# Side-chain swaps in a minibinder against a Rap1a immunity protein domain

The target was a Rap1a immunity protein domain-containing protein from Acetobacteraceae.

Target sequence: MSNMSRAGLLLASGVAFFSLGQAAHAQRVSTVTGKTLGTMCSQKKGVALCDAYLSGVMDSEVWSHDYAALNHDGAPTAFCVPKEQKTPQVRNVVVAWLGAHTDALSQPAGKGVYRALHENYPCGSTMTAPAATSGGKK

Starting minibinder: DFDMDELDEEEFIEAAEDAIEFMIEMAEEYKKENGDNEEALLAYVSDLLAILGIFIAKYFRKNQ

Modelled complex:
């Protein structure tokens, strides 16, 4: 790798920064916590933000699953929200879950949403799941 | 009750105004709890604004 002039260094930094920036954005942690999300989802003034956030998470998981399947990656879908489940019902599930899991209130909101949806919207695993997780002891 | 997928224009404007008011309240509470760290407050406000942007974008894409 040859040393570059100051102009070449700036150009090389730009290209490297673009590549690193993409990787860095994929690992970024939002400042929005489960507490903020819980408040957002529980108050009339925050409900639009709540529904937008939840919609984004659900949309992203659909594409993550579809992309994995196209690449023969057997990773299971994290949650399966039925098409008939309306946004208000999903919001209420998340609020109730956050109220029961106070450890999630100080964690990133996206982590809490994944946990809440994973527990409340299983992907047919009740047919093959360990007995402790279906019907009896939630 | 509130359903972001079934808003007309008047309902959308009201929801957006409510969201802005909510964000102001959350920013004030964040500042109160976390002191004078302006960089952290700006990051928090920016993350809330990003969510508002998603709400606005979804409304206008649906109504194109």
């Amino acid at each position: 790798m040859s040393n570059m002039s100051r102009a070449g260094l700036l150009l090389a930094s730009g290209v490297a920064f673009f590549s690193l920036g993409q990787a860095a954005h994929a690992q970024r942690v939002s400042t929005v916590t489960g507490k903020t999300l819980g408040t957002m989802c529980s108050q009339k003034k925050g409900v639009a933000l709540c529904d937008a956030y939840l919609s984004g998470v659900m949309d992203s998981e659909v594409w993550s699953h579809d992309y994995a399947a196209l690449n023969h990656d057997g990773a299971p879908t994290a949650f399966c929200v039925p098409k008939e489940q309306k946004t208000p019902q999903v919001r209420n599930v998340v609020v109730a879950w956050l109220g029961a899991h106070t450890d999630a209130l100080s964690q990133p909101a996206g982590k809490g949403v994944y946990r809440a949806l994973h527990e409340n919207y299983p992907c047919g695993s009740t047919m093959t799941a360990p007995a402790a997780t279906s019907g009896g002891k939630k | 009750d509130f359903d972001m997928d079934e808003l007309d224009e008047e309902e959308f404007i009201e929801a957006a105004e409510d969201a802005i008011e909510f964000m102001i309240e959350m920013a004030e509470e964040y500042k109160k709890e976390n002191g004078d760290n302006e960089e952290a407050l700006l990051a928090y406000v920016s993350d809330l604004l990003a969510i508002l942007g998603i709400f606005i974008a979804k409304y206008f894409r649906k109504n194109q």

All structures and changes in binding described here came from prediction, not experiment.

## Asp5Gln, Ala15Thr and Ile51Val

In the binder, loop residue Asp5 grazed target Thr87, Ala15 on helix 1 grazed target Ala48, and Ile51 on helix 2 lay against target Leu49 and Tyr53. The mutant ranked far worse than the parent sequence (the best design so far, replaced only when outranked). Gln5 left the interface and Thr15 remained marginal. Val51 kept both partners, although its smaller side chain may have filled this hydrophobic site less well.

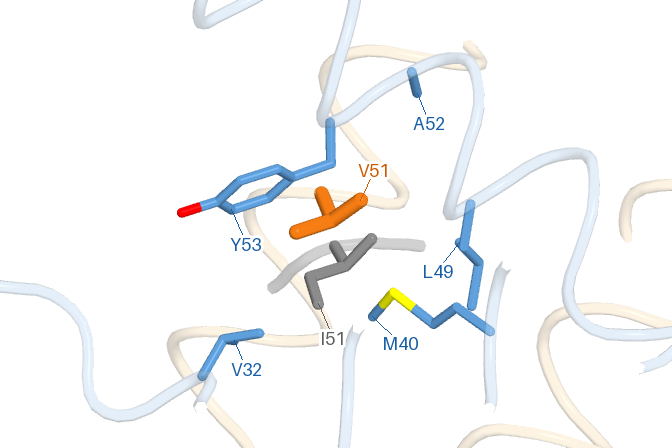
Ile51Val near target Met40, Leu49 and Tyr53, with the old side chain gray, the new one orange and target residues blue. In every panel, a dashed line is a polar contact in that particular model; the text counts only contacts that most of the models share.

## Ala15Phe, Asp47Asn and Lys58His

Ala15 lay at the edge of the interface. On helix 2, Asp47 hydrogen-bonded to target Thr31, including its backbone, while Lys58 touched target Ser55 and formed a salt bridge with Asp59. These swaps were expected to hurt considerably. Phe15 reached target Val47 and Asn47 reached Val32, but the bond to the Thr31 backbone disappeared and His58 disengaged. Losing those polar anchors probably outweighed the added packing.

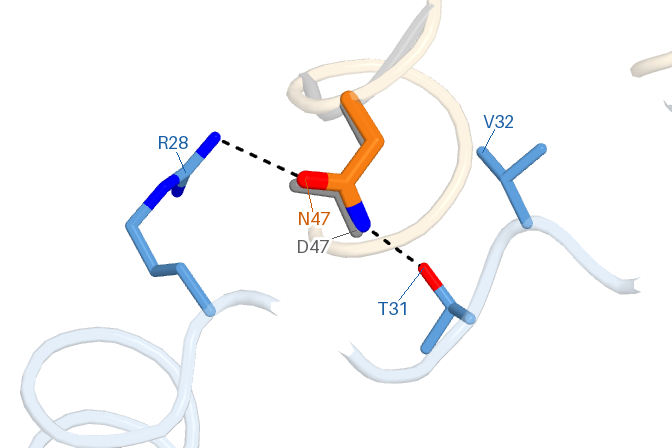
Asp47Asn near target Arg28, Thr31 and Val32, with the old binder overlaid on the new pose.

## Asp18Asn, Glu21Tyr and Phe55Thr

On helix 1, Asp18 and Glu21 formed salt bridges with target Lys44 and Lys45, respectively. Phe55 on helix 2 covered target Ala48. The mutant ranked far worse, and its position on the target could not be reliably modelled. Removing acidic partners for the lysines along with an aromatic surface was a plausible cause.

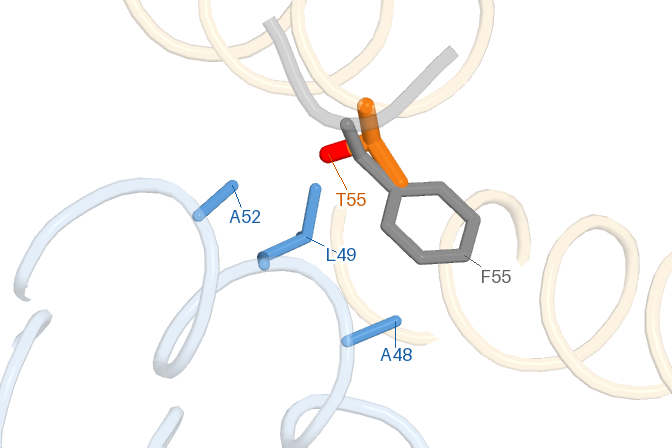
Phe55Thr near target Ala48, Leu49 and Ala52.

## Asp5Pro, Ile51Leu and Lys58His

The swaps replaced peripheral Asp5, Ile51 beside target Leu49 and Tyr53, and Lys58 opposite target Asp59. Together they were expected to hurt. Pro5 met target Asp51 and Thr87, and Leu51 added target Met40 and Ala52. However, His58, shorter and mostly uncharged, lost the salt bridge, and binder Phe2 moved from target Val47 and Ala48 to Leu54, Ser55 and Met58. Either change could have offset the gains.

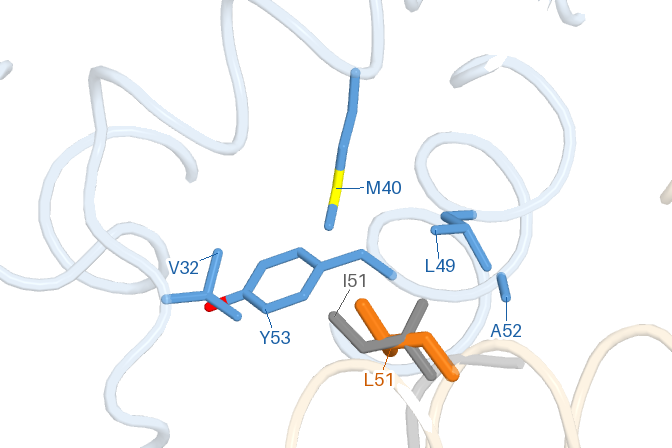
Ile51Leu near target Met40, Leu49, Ala52 and Tyr53.

## Asp1Trp, Phe2Asp and Lys58Arg

In the N-terminal loop, Asp1 brushed target Arg91 and Phe2 rested on target Val47 and Ala48; Lys58 paired with target Asp59. This combination ranked worse. Trp1 found target Ser55, Met58 and Val81, and Arg58 preserved the salt bridge. Asp2 made no lasting contact, suggesting that a carboxylate could not replace the ring on that nonpolar patch.

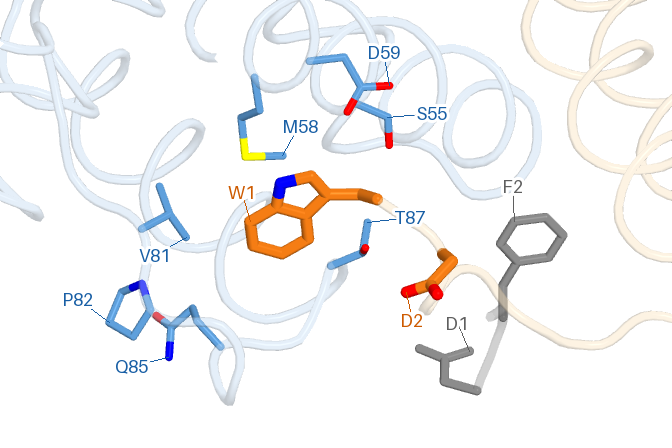
Asp1Trp and Phe2Asp near target Ser55, Met58, Asp59 and Val81, with the old binder overlaid on the new pose.

## Met4Ile, Glu29Leu and Ile54Met

Loop residue Met4 contacted target Asp51 and Ala52, Ile54 on helix 2 also touched Ala52, and Glu29 on helix 1 had no regular partner. The mutant ranked better and became the parent sequence. Ile4 added target Thr87, to which binder Asp5 now hydrogen-bonded, although Lys58 lost its salt bridge. Met54 kept Ala52, and Leu29 stayed clear of the target. Branched isoleucine may have steadied the loop, but its contribution was not isolated.

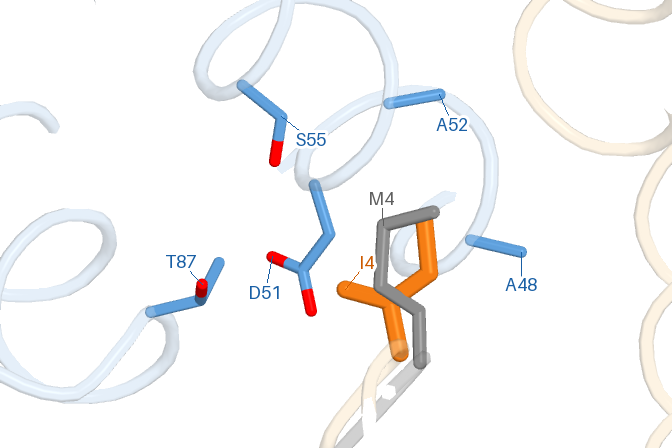
Met4Ile near target Asp51, Ala52 and Thr87.

## Asp8Thr, Glu38Ala and Lys58Arg

Neither loop residue Asp8 nor Glu38 on helix 2 engaged the target, and Lys58 now touched only target Ser55. The ranking was essentially unchanged, so the parent sequence was retained. Arg58 restored the bridge to target Asp59, while Thr8 and Ala38 remained outside the interface. The bridge may have been worth little, or the other swaps may have cancelled it.

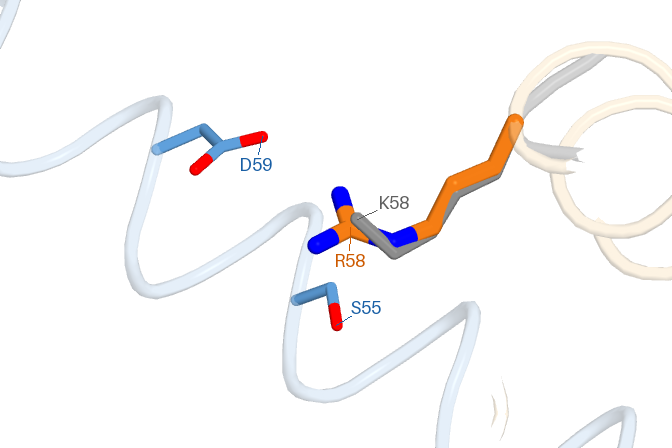
Lys58Arg near target Ser55 and Asp59.

## Ile4Tyr, Glu21Asp and Phe22Thr

Ile4 sat against target Asp51, Ala52 and Thr87, and Glu21 paired with target Lys45. Phe22 on helix 1 spanned target Thr39, Met40, Lys45, Gly46 and Leu49. A much worse ranking followed, with no dependable binding geometry. Threonine was probably too small to cover the ring's site, though the bulkier Tyr4 and shorter Asp21 could also have contributed.

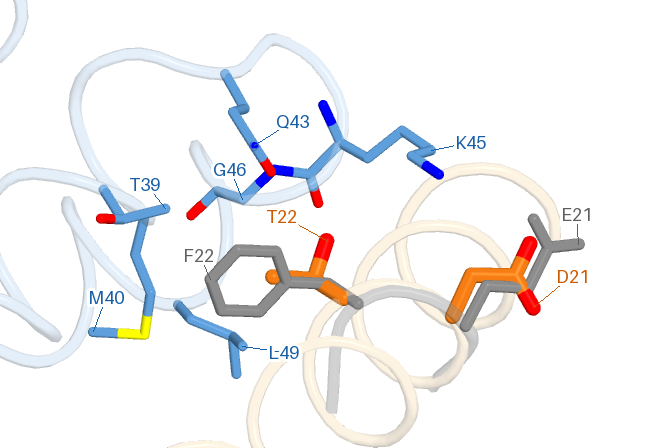
Phe22Thr and Glu21Asp near target Thr39, Met40, Lys45 and Leu49.

## Phe2Ile, Glu14Lys and Leu52Asn

Phe2 contacted target Val47, Ala48 and Asp51, with a backbone hydrogen bond to Arg91. Glu14 on helix 1 bridged to target Lys44, and Leu52 on helix 2 touched target Leu49. The swaps were expected to hurt. Ile2 lost Asp51, Lys14 lost the salt bridge, and Asn52 placed a polar amide against Leu49. Both the charge reversal and the reduced hydrophobicity were likely costs.

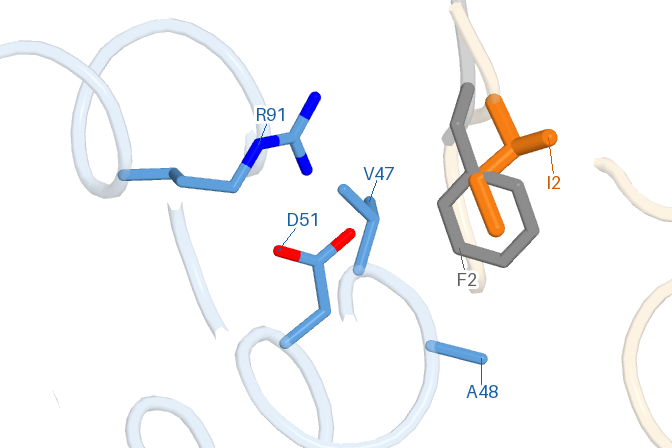
Phe2Ile near target Val47, Ala48, Asp51 and Arg91.

## Phe2Leu, Leu52Gln and Lys58Phe

These swaps altered Phe2 on the target's Val47 patch, Leu52 against target Leu49, and Lys58 beside target Ser55. The mutant ranked far below the parent sequence. Leu2 lost target Asp51, but Gln52 and Phe58 kept their neighbours. The contacts explained little of the drop; a polar residue beside Leu49 was again a possible cause.

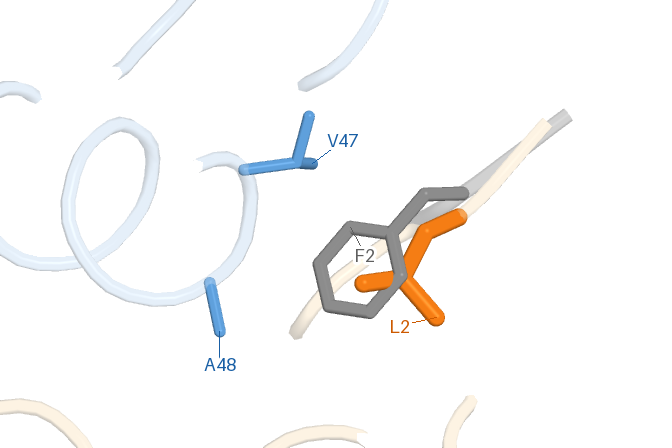
Phe2Leu near target Val47 and Ala48, with the old binder overlaid on the new pose.

## Phe2Tyr, Glu21Tyr and Asp47His

Phe2 held the loop against target Val47 and Ala48, Glu21 paired with target Lys45, and Asp47 touched target Ser30 and hydrogen-bonded to Thr31. Replacing them was expected to hurt substantially. His47 preserved the hydrogen bonds, but Tyr2 only skimmed the surface and Tyr21 lost Lys45. The loosened loop and missing charge pair were the likelier causes.

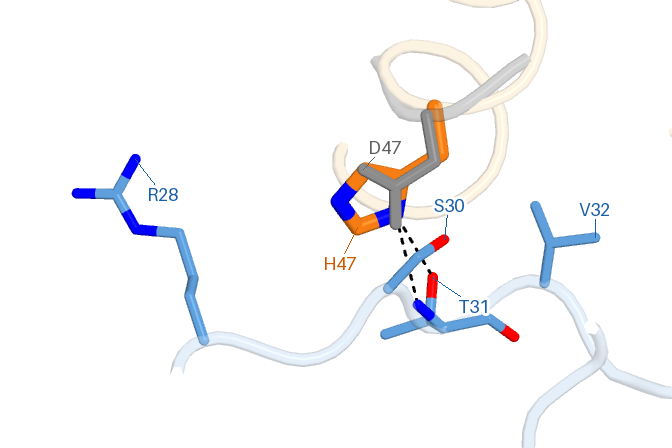
Asp47His near target Arg28, Ser30 and Thr31.

## Asp18Met, Met23Leu and Ala43Ile

Asp18 formed a salt bridge with target Lys44, Met23 on helix 1 reached target Leu49, and Ala43 on helix 2 grazed target Thr31. The result ranked worse. Met18 lay along target Lys44 and Lys45 without complementing their charge, Leu23 lost Leu49, and Ile43 gained nothing. Nonpolar contact with the lysines appeared a poor substitute for an ion pair.

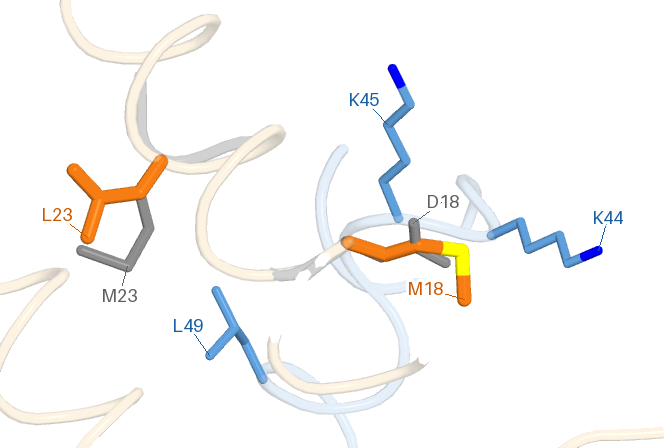
Asp18Met and Met23Leu near target Lys44, Lys45 and Leu49.

## Met23Ile, Lys58Arg and Arg61Ala

Met23 touched target Leu49, Lys58 touched target Ser55, and Arg61 on helix 2 had no stable partner. These swaps were expected to help, and the mutant became the parent sequence. Ile23 kept Leu49, Arg58 bridged to target Asp59, and Ala61 stayed off the target; binder Asp5 lost its bond to target Thr87. Because Arg58 had appeared earlier without a net gain, the improvement could not be credited to the bridge alone.

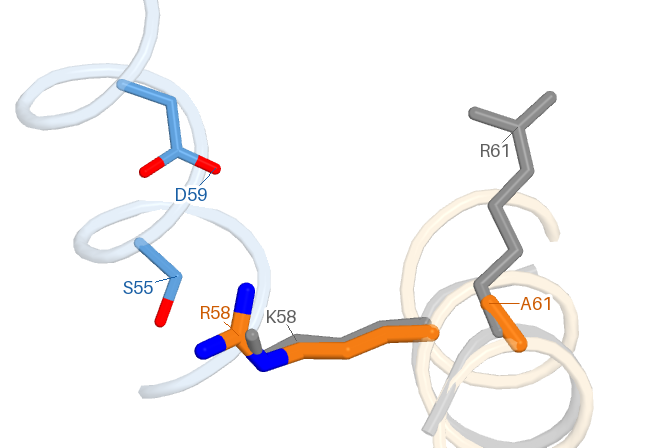
Lys58Arg and Arg61Ala, with target Ser55 and Asp59.

## Phe2Trp, Asp5His and Phe22Leu

Phe2 covered target Val47, Ala48 and Asp51, Asp5 brushed target Thr87, and Phe22 stretched from target Thr39 to Leu49. The mutant ranked worse. Trp2 left its patch, His5 made no lasting contact, and binder Ile4 lost target Asp51. Leu22 retained only target Met40 and Lys45. Tryptophan was perhaps too large for its site and leucine too small.

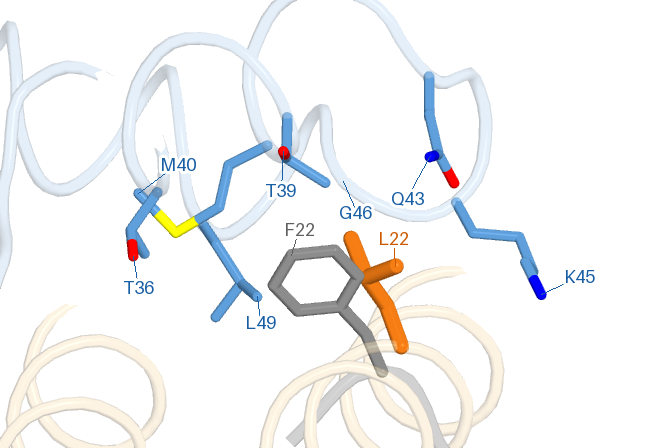
Phe22Leu near target Thr39, Met40, Lys45 and Leu49.

## Phe2Ile, Ala43Tyr and Met54Leu

Phe2 lay on target Val47, Ala48 and Asp51, whereas Ala43 and Met54 only grazed target Thr31 and Ala52, respectively. The swaps were expected to hurt markedly. Leu54 settled against Ala52 and Tyr43 stayed marginal. Ile2 kept only the backbone bond to target Arg91, and binder Ile4 lost its backbone bond to target Asp51, suggesting that phenylalanine had helped position the loop.

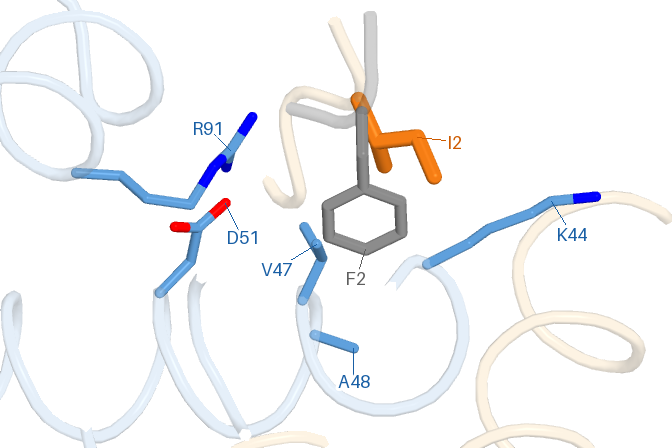
Phe2Ile near target Val47, Ala48, Asp51 and Arg91.

## Asp3Tyr, Glu21Asp and Arg58Asn

Loop residue Asp3 touched target Pro88, while Glu21 and Arg58 formed salt bridges with target Lys45 and Asp59, respectively. This mutant ranked much worse. The binder shifted on the target, both bridges broke, Tyr3 disengaged, and Phe2 left its patch. Asp21 kept the charge but may have lacked the reach, and Asn58 lacked both.

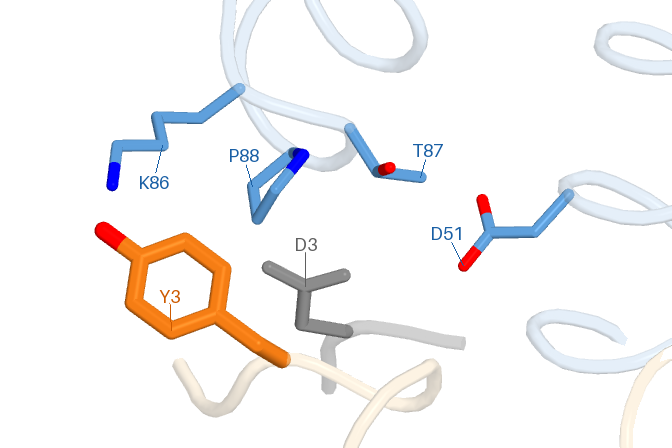
Asp3Tyr near target Asp51, Thr87 and Pro88.

## Phe22Pro, Asp47Ala and Phe55Leu

Phe22 occupied the site around target Met40 and Leu49, and Phe55 covered target Ala48. Asp47 bonded to target Thr31 and, in this parent sequence, bridged to Arg28. The swaps were expected to hurt severely, and no trustworthy complex emerged. Proline probably distorted helix 1 as well as removing the ring, and alanine could supply none of the aspartate's side-chain bonds.

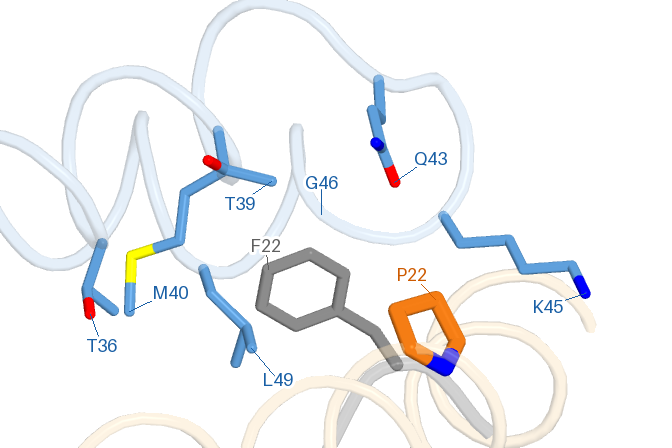
Phe22Pro near target Thr39, Met40, Lys45 and Leu49, with the mutant overlaid on the earlier design's pose.

## Glu25Leu, Glu33Lys and Ile51Phe

On helix 1, Glu25 and Glu33 paired with target Lys45 and Lys35, respectively. Ile51 contacted target Met40, Leu49 and Tyr53. The mutant ranked far worse. Phe51 added target Val32, but Leu25 lost its partner and Lys33 brought a positive charge close to Lys35. The electrostatic penalty likely outweighed any packing gain.

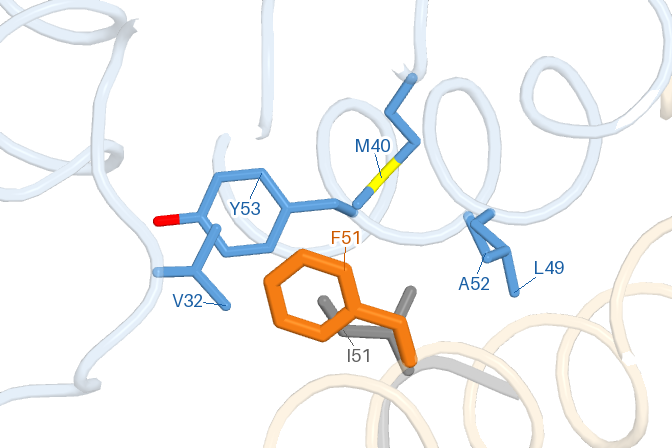
Ile51Phe near target Val32, Met40, Leu49 and Tyr53.

## Final design and target preferences

The best design carried Met4Ile, Met23Ile, Glu29Leu, Ile54Met, Lys58Arg and Arg61Ala. It ranked far better than the start, with a confidently predicted interface.

Final sequence: DFDIDELDEEEFIEAAEDAIEFIIEMAELYKKENGDNEEALLAYVSDLLAILGMFIARYFAKNQ

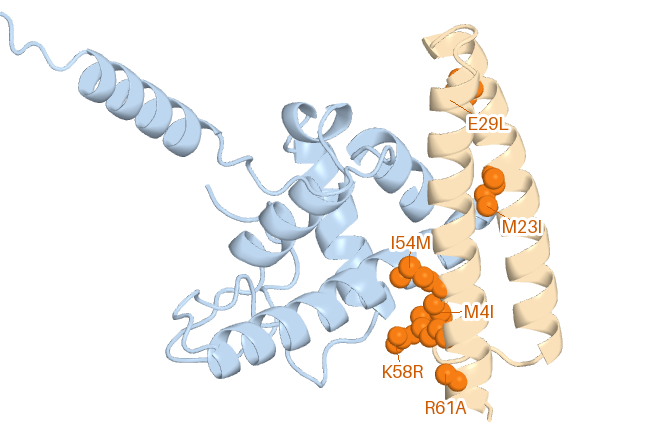
The final complex, with the target pale blue, the binder pale orange and side chains differing from the start as orange spheres.

Since swaps were always combined, preferences at individual positions remained inferences. The predictions favored a hydrophobic centre, with binder Phe22, Ile23, Ile51 and Leu52 around target Leu49, and Phe55 over target Ala48. In the loop, they favored Phe2 on target Val47 and Ala48, and Ile4 beside target Asp51, Ala52 and Thr87.

Around this centre, they favored complementary charges: binder Glu14 and Asp18 for target Lys44, Glu21 and Glu25 for Lys45, Glu33 for Lys35, and Arg58 for Asp59. Binder Asp47 suited target Arg28 and Thr31, while Tyr44, never varied, hydrogen-bonded to target Thr36.

The predictions disfavored mutants that replaced Phe2 or Phe22, made position 52 polar, or shortened, neutralized or reversed the acidic side chains facing the target's lysines. Extra nonpolar contacts did not rescue mutants that gave up these features.